# Substitutions in a minibinder designed against antitermination protein Q

The target was the bacteriophage antitermination protein Q from Enterobacter roggenkampii, or possibly one domain of it. The binding site was largely helical, with flanking loops, and combined aromatic and aliphatic side chains with many basic ones.

Target sequence: LMMSLWDALRMNMMISYQELVRTFLRYCYGYDLDYDYQKNICESIWFIYLSQQKEVKIQSRVKRKLLALTWLAIQERARVVGGKTYNLSNRVLSERLDIARQTWFEIYALRWAELQKIVSDFDELTLEELLRIA

Starting binder sequence: NLFANLSDEEVDEINNRLISALLALSADDDGDADGDSEEASGGGDVSDSEIMAEFLAILRAEGLLPDQ

Folding the sequences together gives this model.
Amino acid sequence: LMMSLWDALRMNMMISYQELVRTFLRYCYGYDLDYDYQKNICESIWFIYLSQQKEVKIQSRVKRKLLALTWLAIQERARVVGGKTYNLSNRVLSERLDIARQTWFEIYALRWAELQKIVSDFDELTLEELLRIA
Amino acid sequence: NLFANLSDEEVDEINNRLISALLALSADDDGDADGDSEEASGGGDVSDSEIMAEFLAILRAEGLLPDQ
């Protein structure tokens, strides 16, 4: 079982967790967003995700594609939170990342779902923080 | 927010350019055939920090981040 982002943040870096939650709040629910917020969130999630992959060394080509998927997962969630219908299908993702259909389902589909879960968990933490402030 | 300033199509076009640029860097890693694999293939290591730096440079080249 992969350690959840929540568990990793709680165990390792309290200040980093609060900063990420505030950045996510501004990105998804604020009126003053740009790609700098998405970049900061993407960087944090991607490094945490890779640190949880304590198995055989992952090829750099795959890591770059996972970085792209992390970027897209954050954007997908933020658009959904903002009330837009913006769902990225397996076909769209595999085509955009130049991944053959079989390889997508063998290697990337599970990892995409894991990244979406991490982003969704951040959304829940952000909503809790928003309600605490309100 | 970011989405208030750009249409879905504009966001998609930006994403396509970012992804294409990022994948082009993969073509330079080892020049081998193609199959994605989770196993490491080569002696030319690219660290996670270097991959992130490549991505940040692409974002800057596209004008998506503040000047450095």
């Amino acid at each position: 079982l992969m350690m959840s982002l929540w568990d990793a943040l709680r165990m390792n870096m309290m200040i980093s967790y609060q900063e990420l939650v505030r950045t996510f709040l501004r990105y998804c629910y604020g009126y003053d967003l740009d790609y700098d917020y998405q970049k900061n969130i993407c960087e944090s999630i991607w490094f945490i995700y890779l640190s949880q992959q304590k198995e055989v060394k992952i090829q750099s080509r795959v890591k770059r594609k996972l970085l792209a998927l992390t970027w897209l997962a954050i954007q997908e969630r933020a658009r959904v939170v903002g009330g837009k219908t913006y769902n990225l299908s397996n076909r769209v993702l595999s085509e955009r990342l130049d991944i053959a259909r079989q390889t997508w389902f063998e290697i990337y589909a599970l990892r995409w779902a894991e990244l979406q879960k991490i982003v969704s968990d951040f959304d829940e933490l952000t909503l809790e923080e928003l309600l605490r402030i309100a | 927010n970011l989405f208030a300033n750009l249409s879905d199509e504009e966001v998609d076009e930006i994403n396509n350019r970012l992804i294409s640029a990022l994948l082009a860097l993969s073509a330079d890693d080892d020049g081998d055939a193609d199959g994605d694999s989770e196993e490491a293939s080569g002696g030319g290591d690219v660290s996670d920090s270097e991959i992130m730096a490549e991505f940040l440079a692409i974002l800057r080249a596209e004008g998506l981040l503040p000047d450095q």

The 68-residue binder had two helices joined by a long acidic loop. Helix 1 ran past target Arg79, Trp71, Arg96 and Arg64, while helix 2 lay against target Trp46, Leu67 and Lys39. All structures and changes in binding described here were computational predictions, not experimental observations. Each design was made from the current lead, initially the starting binder, and compared with it. Substitutions always refer to the binder.

## 1. I51W and L59V

The design carrying I51W and L59V scored far below the current lead. Both positions lay in helix 2, where Ile51 had nestled among target Trp46, Ser60, Lys63 and Arg64, and Leu59 had rested on target Lys39 and Trp71. No reliable binding mode emerged for the variant. Tryptophan may have been too large for the space around Ile51, although the shorter valine could also have contributed.

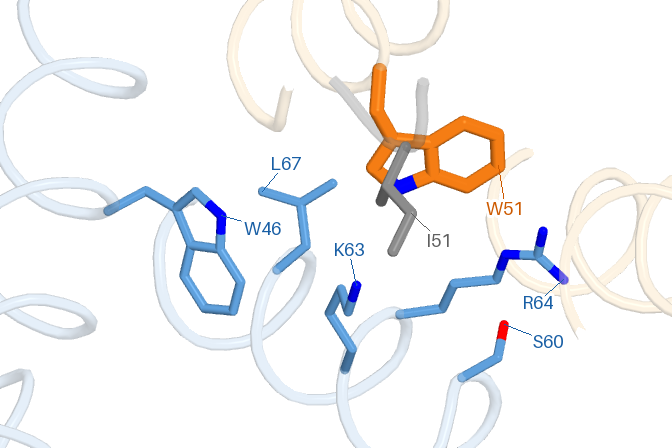
I51W near target Trp46, Ser60, Lys63 and Arg64, with the old side chain in gray, the new one in orange and target residues in blue. In every panel, a dashed line is a polar contact in that particular model; some don't hold up in repeat predictions, and the text doesn't count them.

## 2. D48F and L65Y

With D48F and L65Y, the binder underperformed by a wide margin in silico. Asp48 in helix 2 had formed a salt bridge with target Lys63 while lying against Trp46, Phe47 and Leu50. Leu65, in the binder's tail, had contacted target Asp36 and Lys39. The variant could not be placed with confidence, leaving it unclear whether the lost charge or the bulk of either ring was responsible.

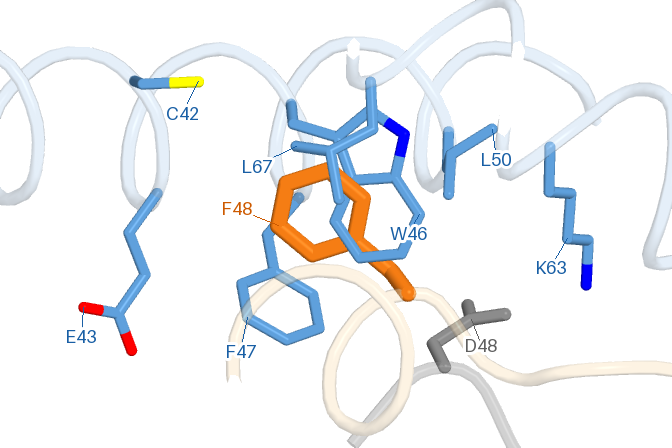
D48F, with the variant laid onto the earlier pose, near target Trp46, Phe47, Leu50 and Lys63.

## 3. D34S and L59I

D34S and L59I left predicted binding essentially unchanged. Asp34 in the long loop had only grazed target Arg61, and serine made no lasting contact. In helix 2, Ile59 kept the leucine's contact with target Trp71 but lost that with Lys39. An aliphatic side chain of equal size seemed sufficient there. The current lead was retained.

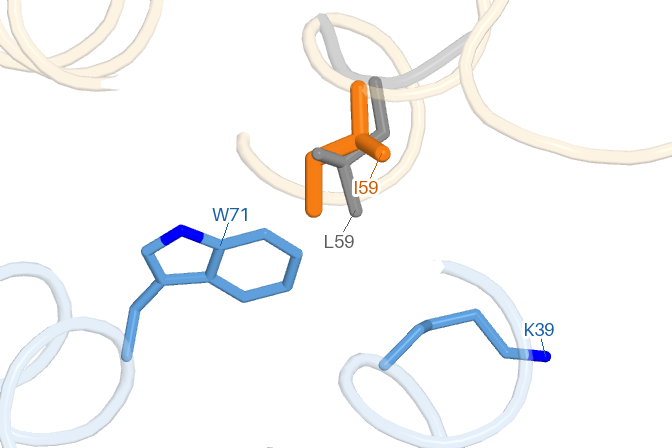
L59I beside target Lys39 and Trp71.

## 4. E39R and F55Y

The combination of E39R and F55Y was expected to be a much weaker binder. Glu39 in the long loop had brushed target Lys57 and Gln59, whereas Phe55 in helix 2 had sat against target Leu67 and Trp71. The model found no dependable pose. A hydroxyl may have been costly to bury in that nonpolar patch, and arginine also brought positive charge near a basic surface.

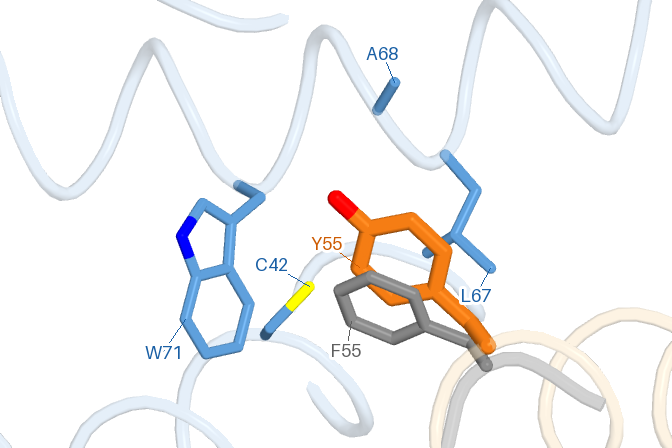
F55Y near target Cys42, Leu67, Ala68 and Trp71.

## 5. L6M and N15I

L6M together with N15I scored well below the current lead. Leu6, just before helix 1, had made only glancing contact with target Tyr35 and Lys84. Asn15, within that helix, had hydrogen-bonded to target Trp71 and Gln75 and leaned on Leu72. The variant's position on the target was uncertain. Because an isoleucine side chain cannot form hydrogen bonds, N15I was the likelier cause.

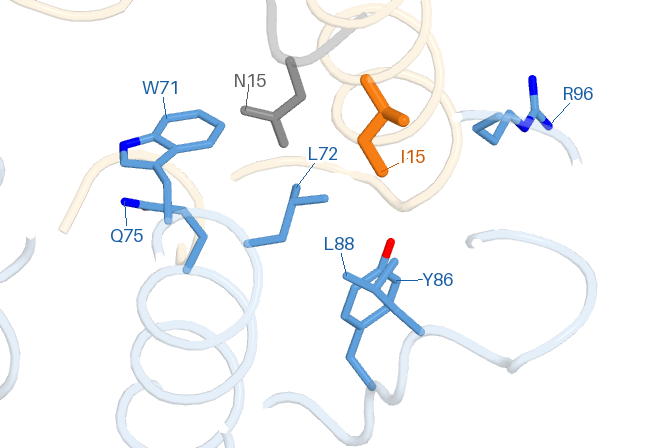
N15I among target Trp71, Leu72, Gln75 and Arg96.

## 6. N16Y and D45V

The design with N16Y and D45V performed about as well as the current lead in silico. Asn16 in helix 1 had hydrogen-bonded to target Arg96, which tyrosine scarcely reached. Val45 in the long loop gave up the aspartate's salt bridge with target Lys57. Neither interaction appeared essential, and the current lead stayed in place.

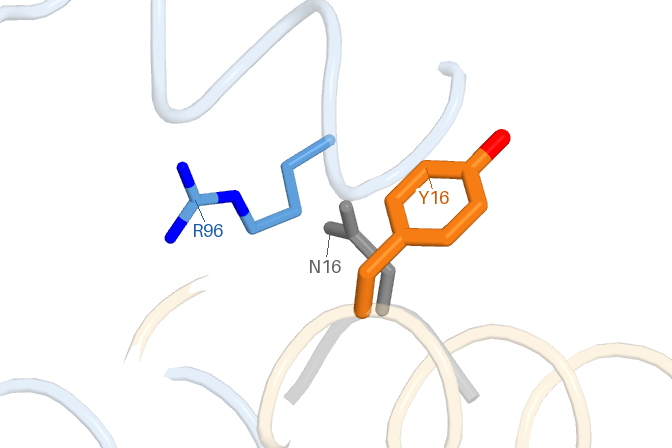
N16Y next to target Arg96.

## 7. L2S and N16D

L2S and N16D produced a design that outperformed the current lead in silico. Near the N-terminus, Leu2 had lain across target Leu33, Asp34 and Tyr35. Ser2 instead hydrogen-bonded to the backbone of target Leu33, and binder Asn1 and Phe3 gained backbone-to-backbone hydrogen bonds with target Tyr35 and Leu33, respectively. In helix 1, Asp16 replaced a neutral hydrogen bond to target Arg96 with a salt bridge.

Closer backbone pairing and better charge complementarity may both have helped, despite losses such as the hydrogen bond from binder Asp12 to target Tyr86. Both substitutions were carried forward in the new lead.

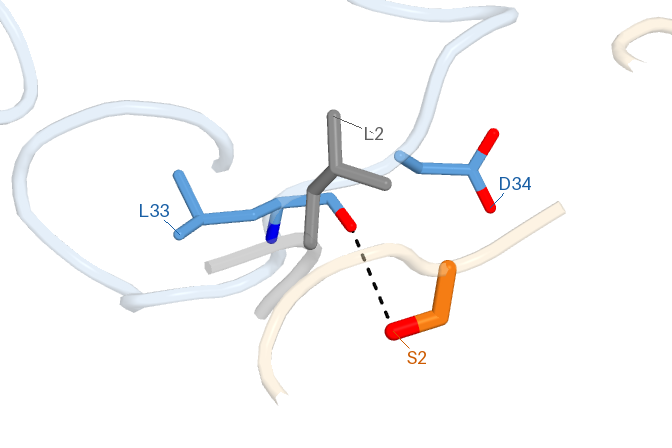
L2S beside target Leu33 and Asp34, with the old binder laid onto the new pose.

## 8. S2A and L23S

Introducing S2A and L23S gave a far weaker predicted binder. Ala2 still touched target Leu33 but lacked the hydroxyl to bond to its backbone. The N-terminal backbone pairing disappeared, and that segment bonded to target Ala78 and Arg79 instead. In helix 1, Ser23 lost the leucine's packing against target Lys65 and Leu97 and only skimmed Asp98. Either loss could have accounted for the decline.

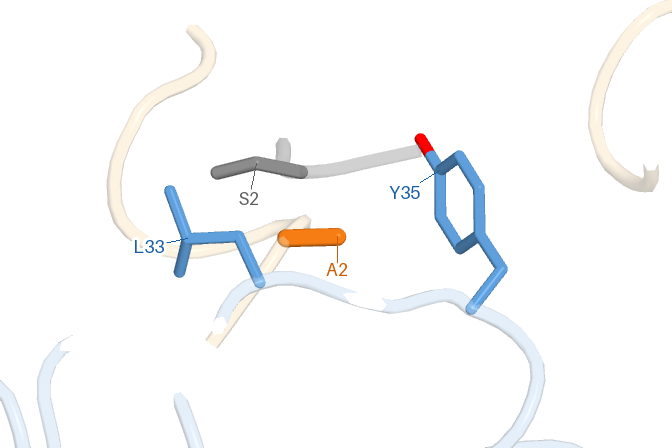
S2A near target Leu33 and Tyr35, with the old binder laid onto the new pose.

## 9. A40T and L56F

The A40T and L56F design fell far below the current lead in silico. Ala40 in the long loop had been at the edge of target Lys57, and threonine made no persistent contact. In helix 2, Phe56 kept the leucine's contact with target Lys39 and added one with Glu43. These local changes did not explain the drop. Farther away, binder Asp8 and Asp12 lost salt bridges with target Lys84 and Arg79, respectively, which may have mattered more.

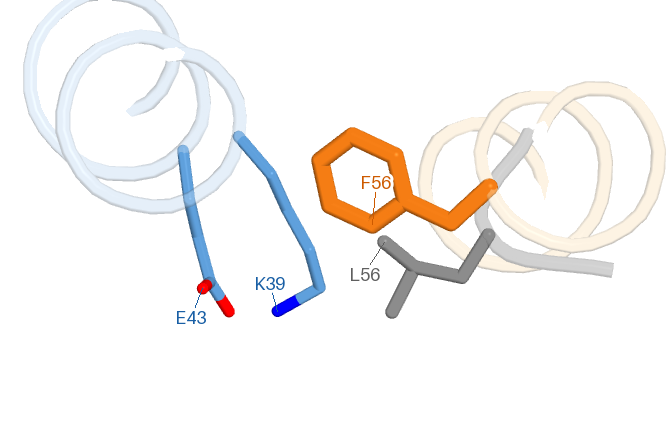
L56F beside target Lys39 and Glu43.

## 10. D8A and E39D

D8A combined with E39D underperformed markedly in silico. Asp8 in helix 1 had formed salt bridges with target Arg79 and Lys84, whereas alanine merely grazed Arg79 and Tyr86. The pose shifted, and the N-terminal hydrogen bonds to target Leu33 and Tyr35 were lost. Loop position 39 made no stable contact with either acid, suggesting that Asp8 had helped hold this end of the binder in place.

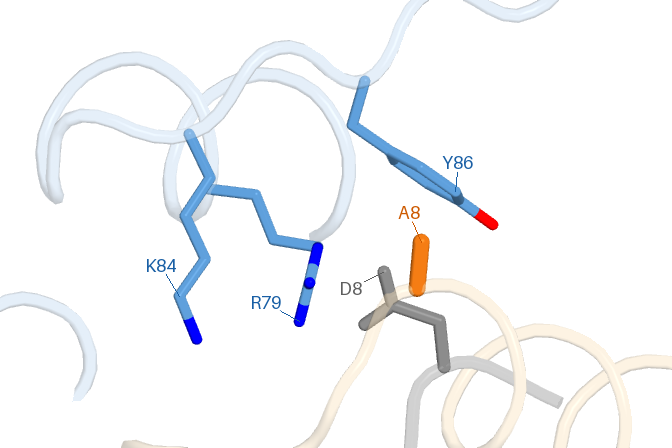
D8A near target Arg79, Lys84 and Tyr86.

## 11. E39W and A40R

E39W and A40R scored on a par with the current lead and were not kept. Both new side chains in the long loop only brushed target Lys57 and Gln59, with the tryptophan also near Val56. The residues they replaced had made little or no contact. This stretch seemed tolerant of bulk and charge, which pointed toward F55Y as the main liability in design 4.

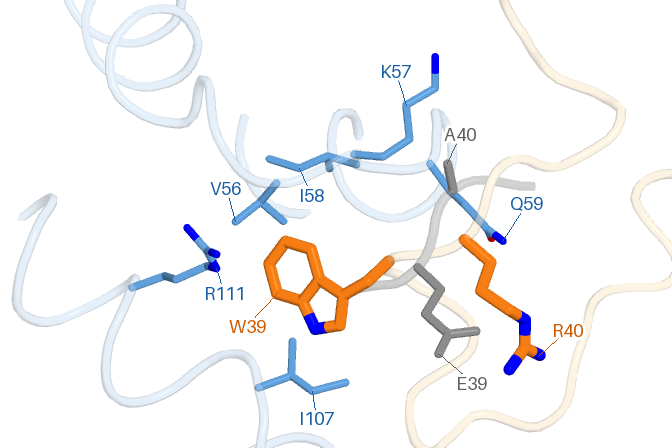
E39W and A40R near target Val56, Lys57 and Gln59.

## 12. L25F and F55L

Predicted binding stayed about level with L25F and F55L. Phe25 in helix 1 lay against target Arg64, as leucine had. In helix 2, Leu55 retained contact with target Leu67 but no longer reached Trp71, while binder Asp48 and Ile51 lost contact with target Trp46. An aromatic ring was apparently not required at position 55, at least alongside Phe25. The current lead was unchanged.

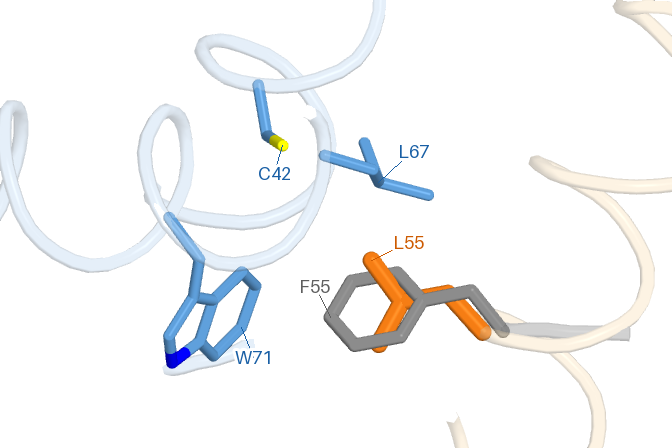
F55L near target Cys42, Leu67 and Trp71.

## 13. D8E and N15Q

The variant bearing D8E and N15Q was expected to bind much more weakly. Each substitution lengthened a helix 1 side chain by one methylene group. Glu8 kept its charge yet lost the salt bridges with target Arg79 and Lys84. Gln15 hydrogen-bonded to target Tyr86 and Arg96 in place of Trp71 and Gln75, and the N-terminal bonds to target Leu33 and Tyr35 disappeared. Taken with designs 5 and 10, this suggested that length mattered as well as polarity at one or both positions.

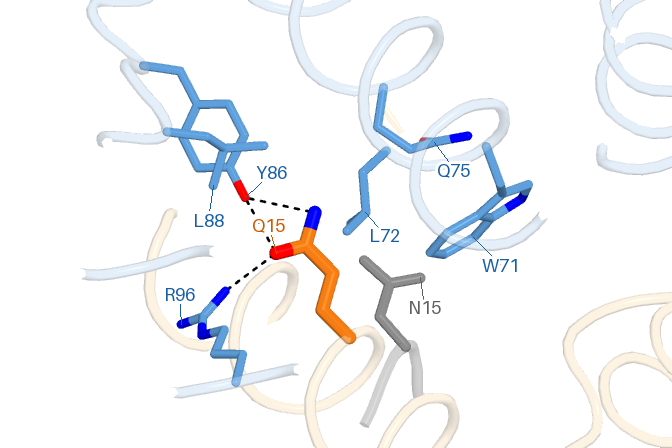
N15Q among target Trp71, Gln75, Tyr86 and Arg96.

## 14. F3Q and L64V

The design with F3Q and L64V scored above the current lead. Phe3 had been packed against target Tyr27, Leu33, Asp34 and Tyr35. Gln3 preserved the backbone bond to Leu33 and the packing on Leu33 and Tyr35, and added hydrogen bonds to target Tyr27, Gln38 and Gln75. Binder Ser2 switched its hydrogen bond to the backbone of target Asp32. In the binder's tail, Val64 kept the leucine's contact with target Tyr35 and also reached Trp71.

An amide, able to donate and accept hydrogen bonds, plausibly suited the polar groups around position 3, although the valine may have shared in the gain. This design became the current lead.

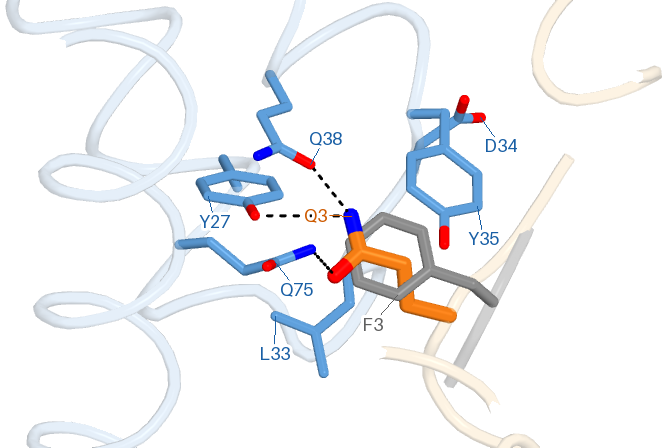
F3Q among target Tyr27, Leu33, Tyr35, Gln38 and Gln75.

## 15. N1Q and L56Y

N1Q and L56Y made no appreciable difference in silico and were not adopted. Gln1 maintained the bond to target Tyr35, as expected for an interaction between backbones. Tyr56 in helix 2 stayed against target Lys39 and added a hydrogen bond to Glu43. Position 56 could thus accommodate a ring, so bulk alone was an unlikely explanation for design 9.

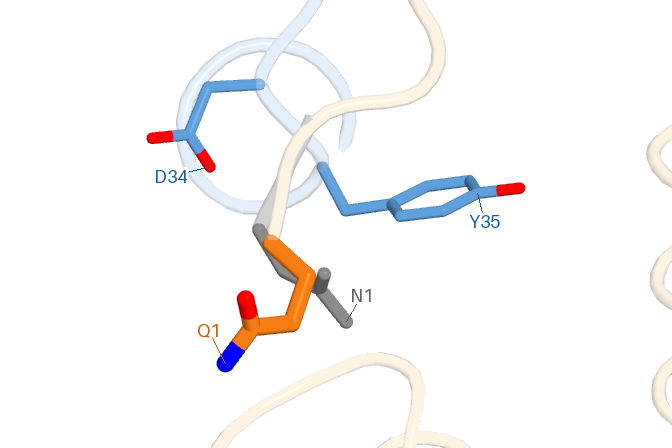
N1Q beside target Asp34 and Tyr35.

## 16. D30E and F55M

With D30E and F55M, the design scored far below the current lead. Neither acid at loop position 30 engaged the target consistently. Met55 in helix 2 kept contact with target Trp71 but lost Leu67, and binder Leu25 and Ser26 lost a contact and a hydrogen bond, respectively, with target Arg64. The tolerated leucine of design 12 had kept Leu67, so this may have been the more important partner for position 55.

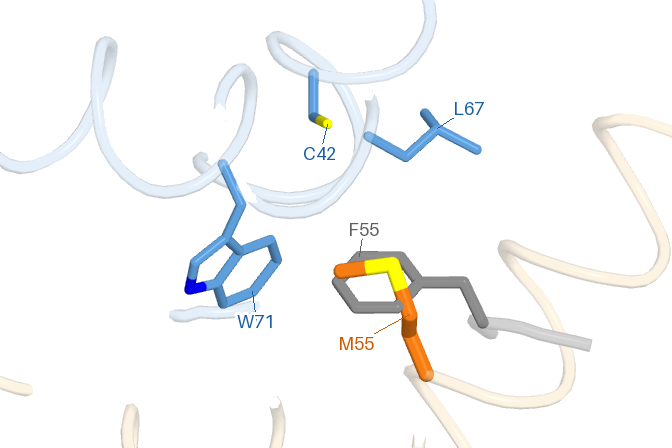
F55M near target Cys42, Leu67 and Trp71.

## 17. Q3E and I14V

Q3E and I14V underperformed the current lead in silico. Glu3 still rested on target Leu33 and Tyr35, but lost the hydrogen bonds to Tyr27, Gln38 and Gln75 and the backbone bond to Leu33. Position 14 in helix 1 was only marginally in touch with target Tyr35 before and after. The likelier cause was therefore the carboxylate, which cannot donate hydrogen bonds and may have been disfavored near the target's acidic loop.

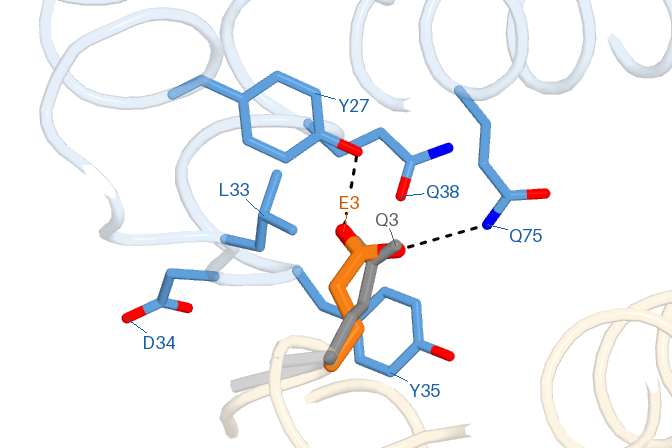
Q3E among target Tyr27, Leu33, Tyr35, Gln38 and Gln75.

## What the predictions favored

Design 14 was the best overall, carrying L2S, F3Q, N16D and L64V. It was expected to be a stronger binder than the starting design, and its interface was modelled with confidence.

Best binder sequence: NSQANLSDEEVDEINDRLISALLALSADDDGDADGDSEEASGGGDVSDSEIMAEFLAILRAEGVLPDQ

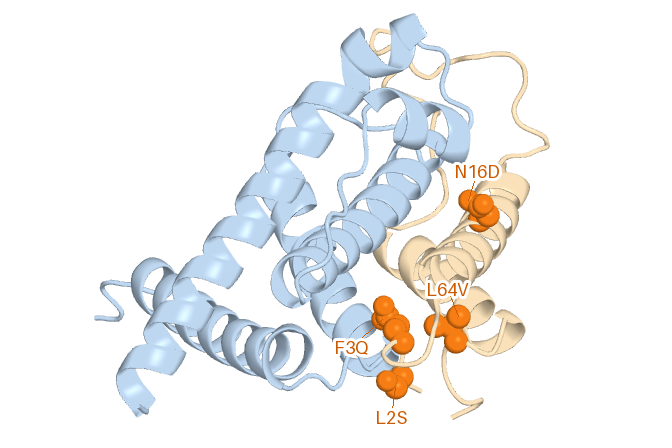
The final complex, with the target in pale blue, the binder in pale orange and side chains that differ from the start as orange spheres.

Because substitutions were made in pairs, preferences at single positions remained inferences. At the N-terminus, the predictions favored backbone pairing with target Leu33 and Tyr35, a serine at position 2, and a neutral amide at position 3 facing target Tyr27, Gln38 and Gln75. Along helix 1, they favored short polar side chains: Asp8 for target Arg79 and Lys84, Asn15 for Trp71 and Gln75, and Asp16 for Arg96.

Nonpolar packing came from binder Leu23 against target Lys65 and Leu97, Ile51 against Trp46, phenylalanine or leucine at position 55 against Leu67, leucine or isoleucine at position 59 against Trp71, and Val64 against Tyr35 and Trp71. Binder Asp48 supplied a neighboring salt bridge with target Lys63. Changes in the long loop brought no evident gain.

The predictions argued against removing or lengthening the polar groups at positions 8 and 15, placing an acid at position 3, shrinking Leu23, introducing large rings at positions 48 or 51, and using tyrosine or methionine at position 55.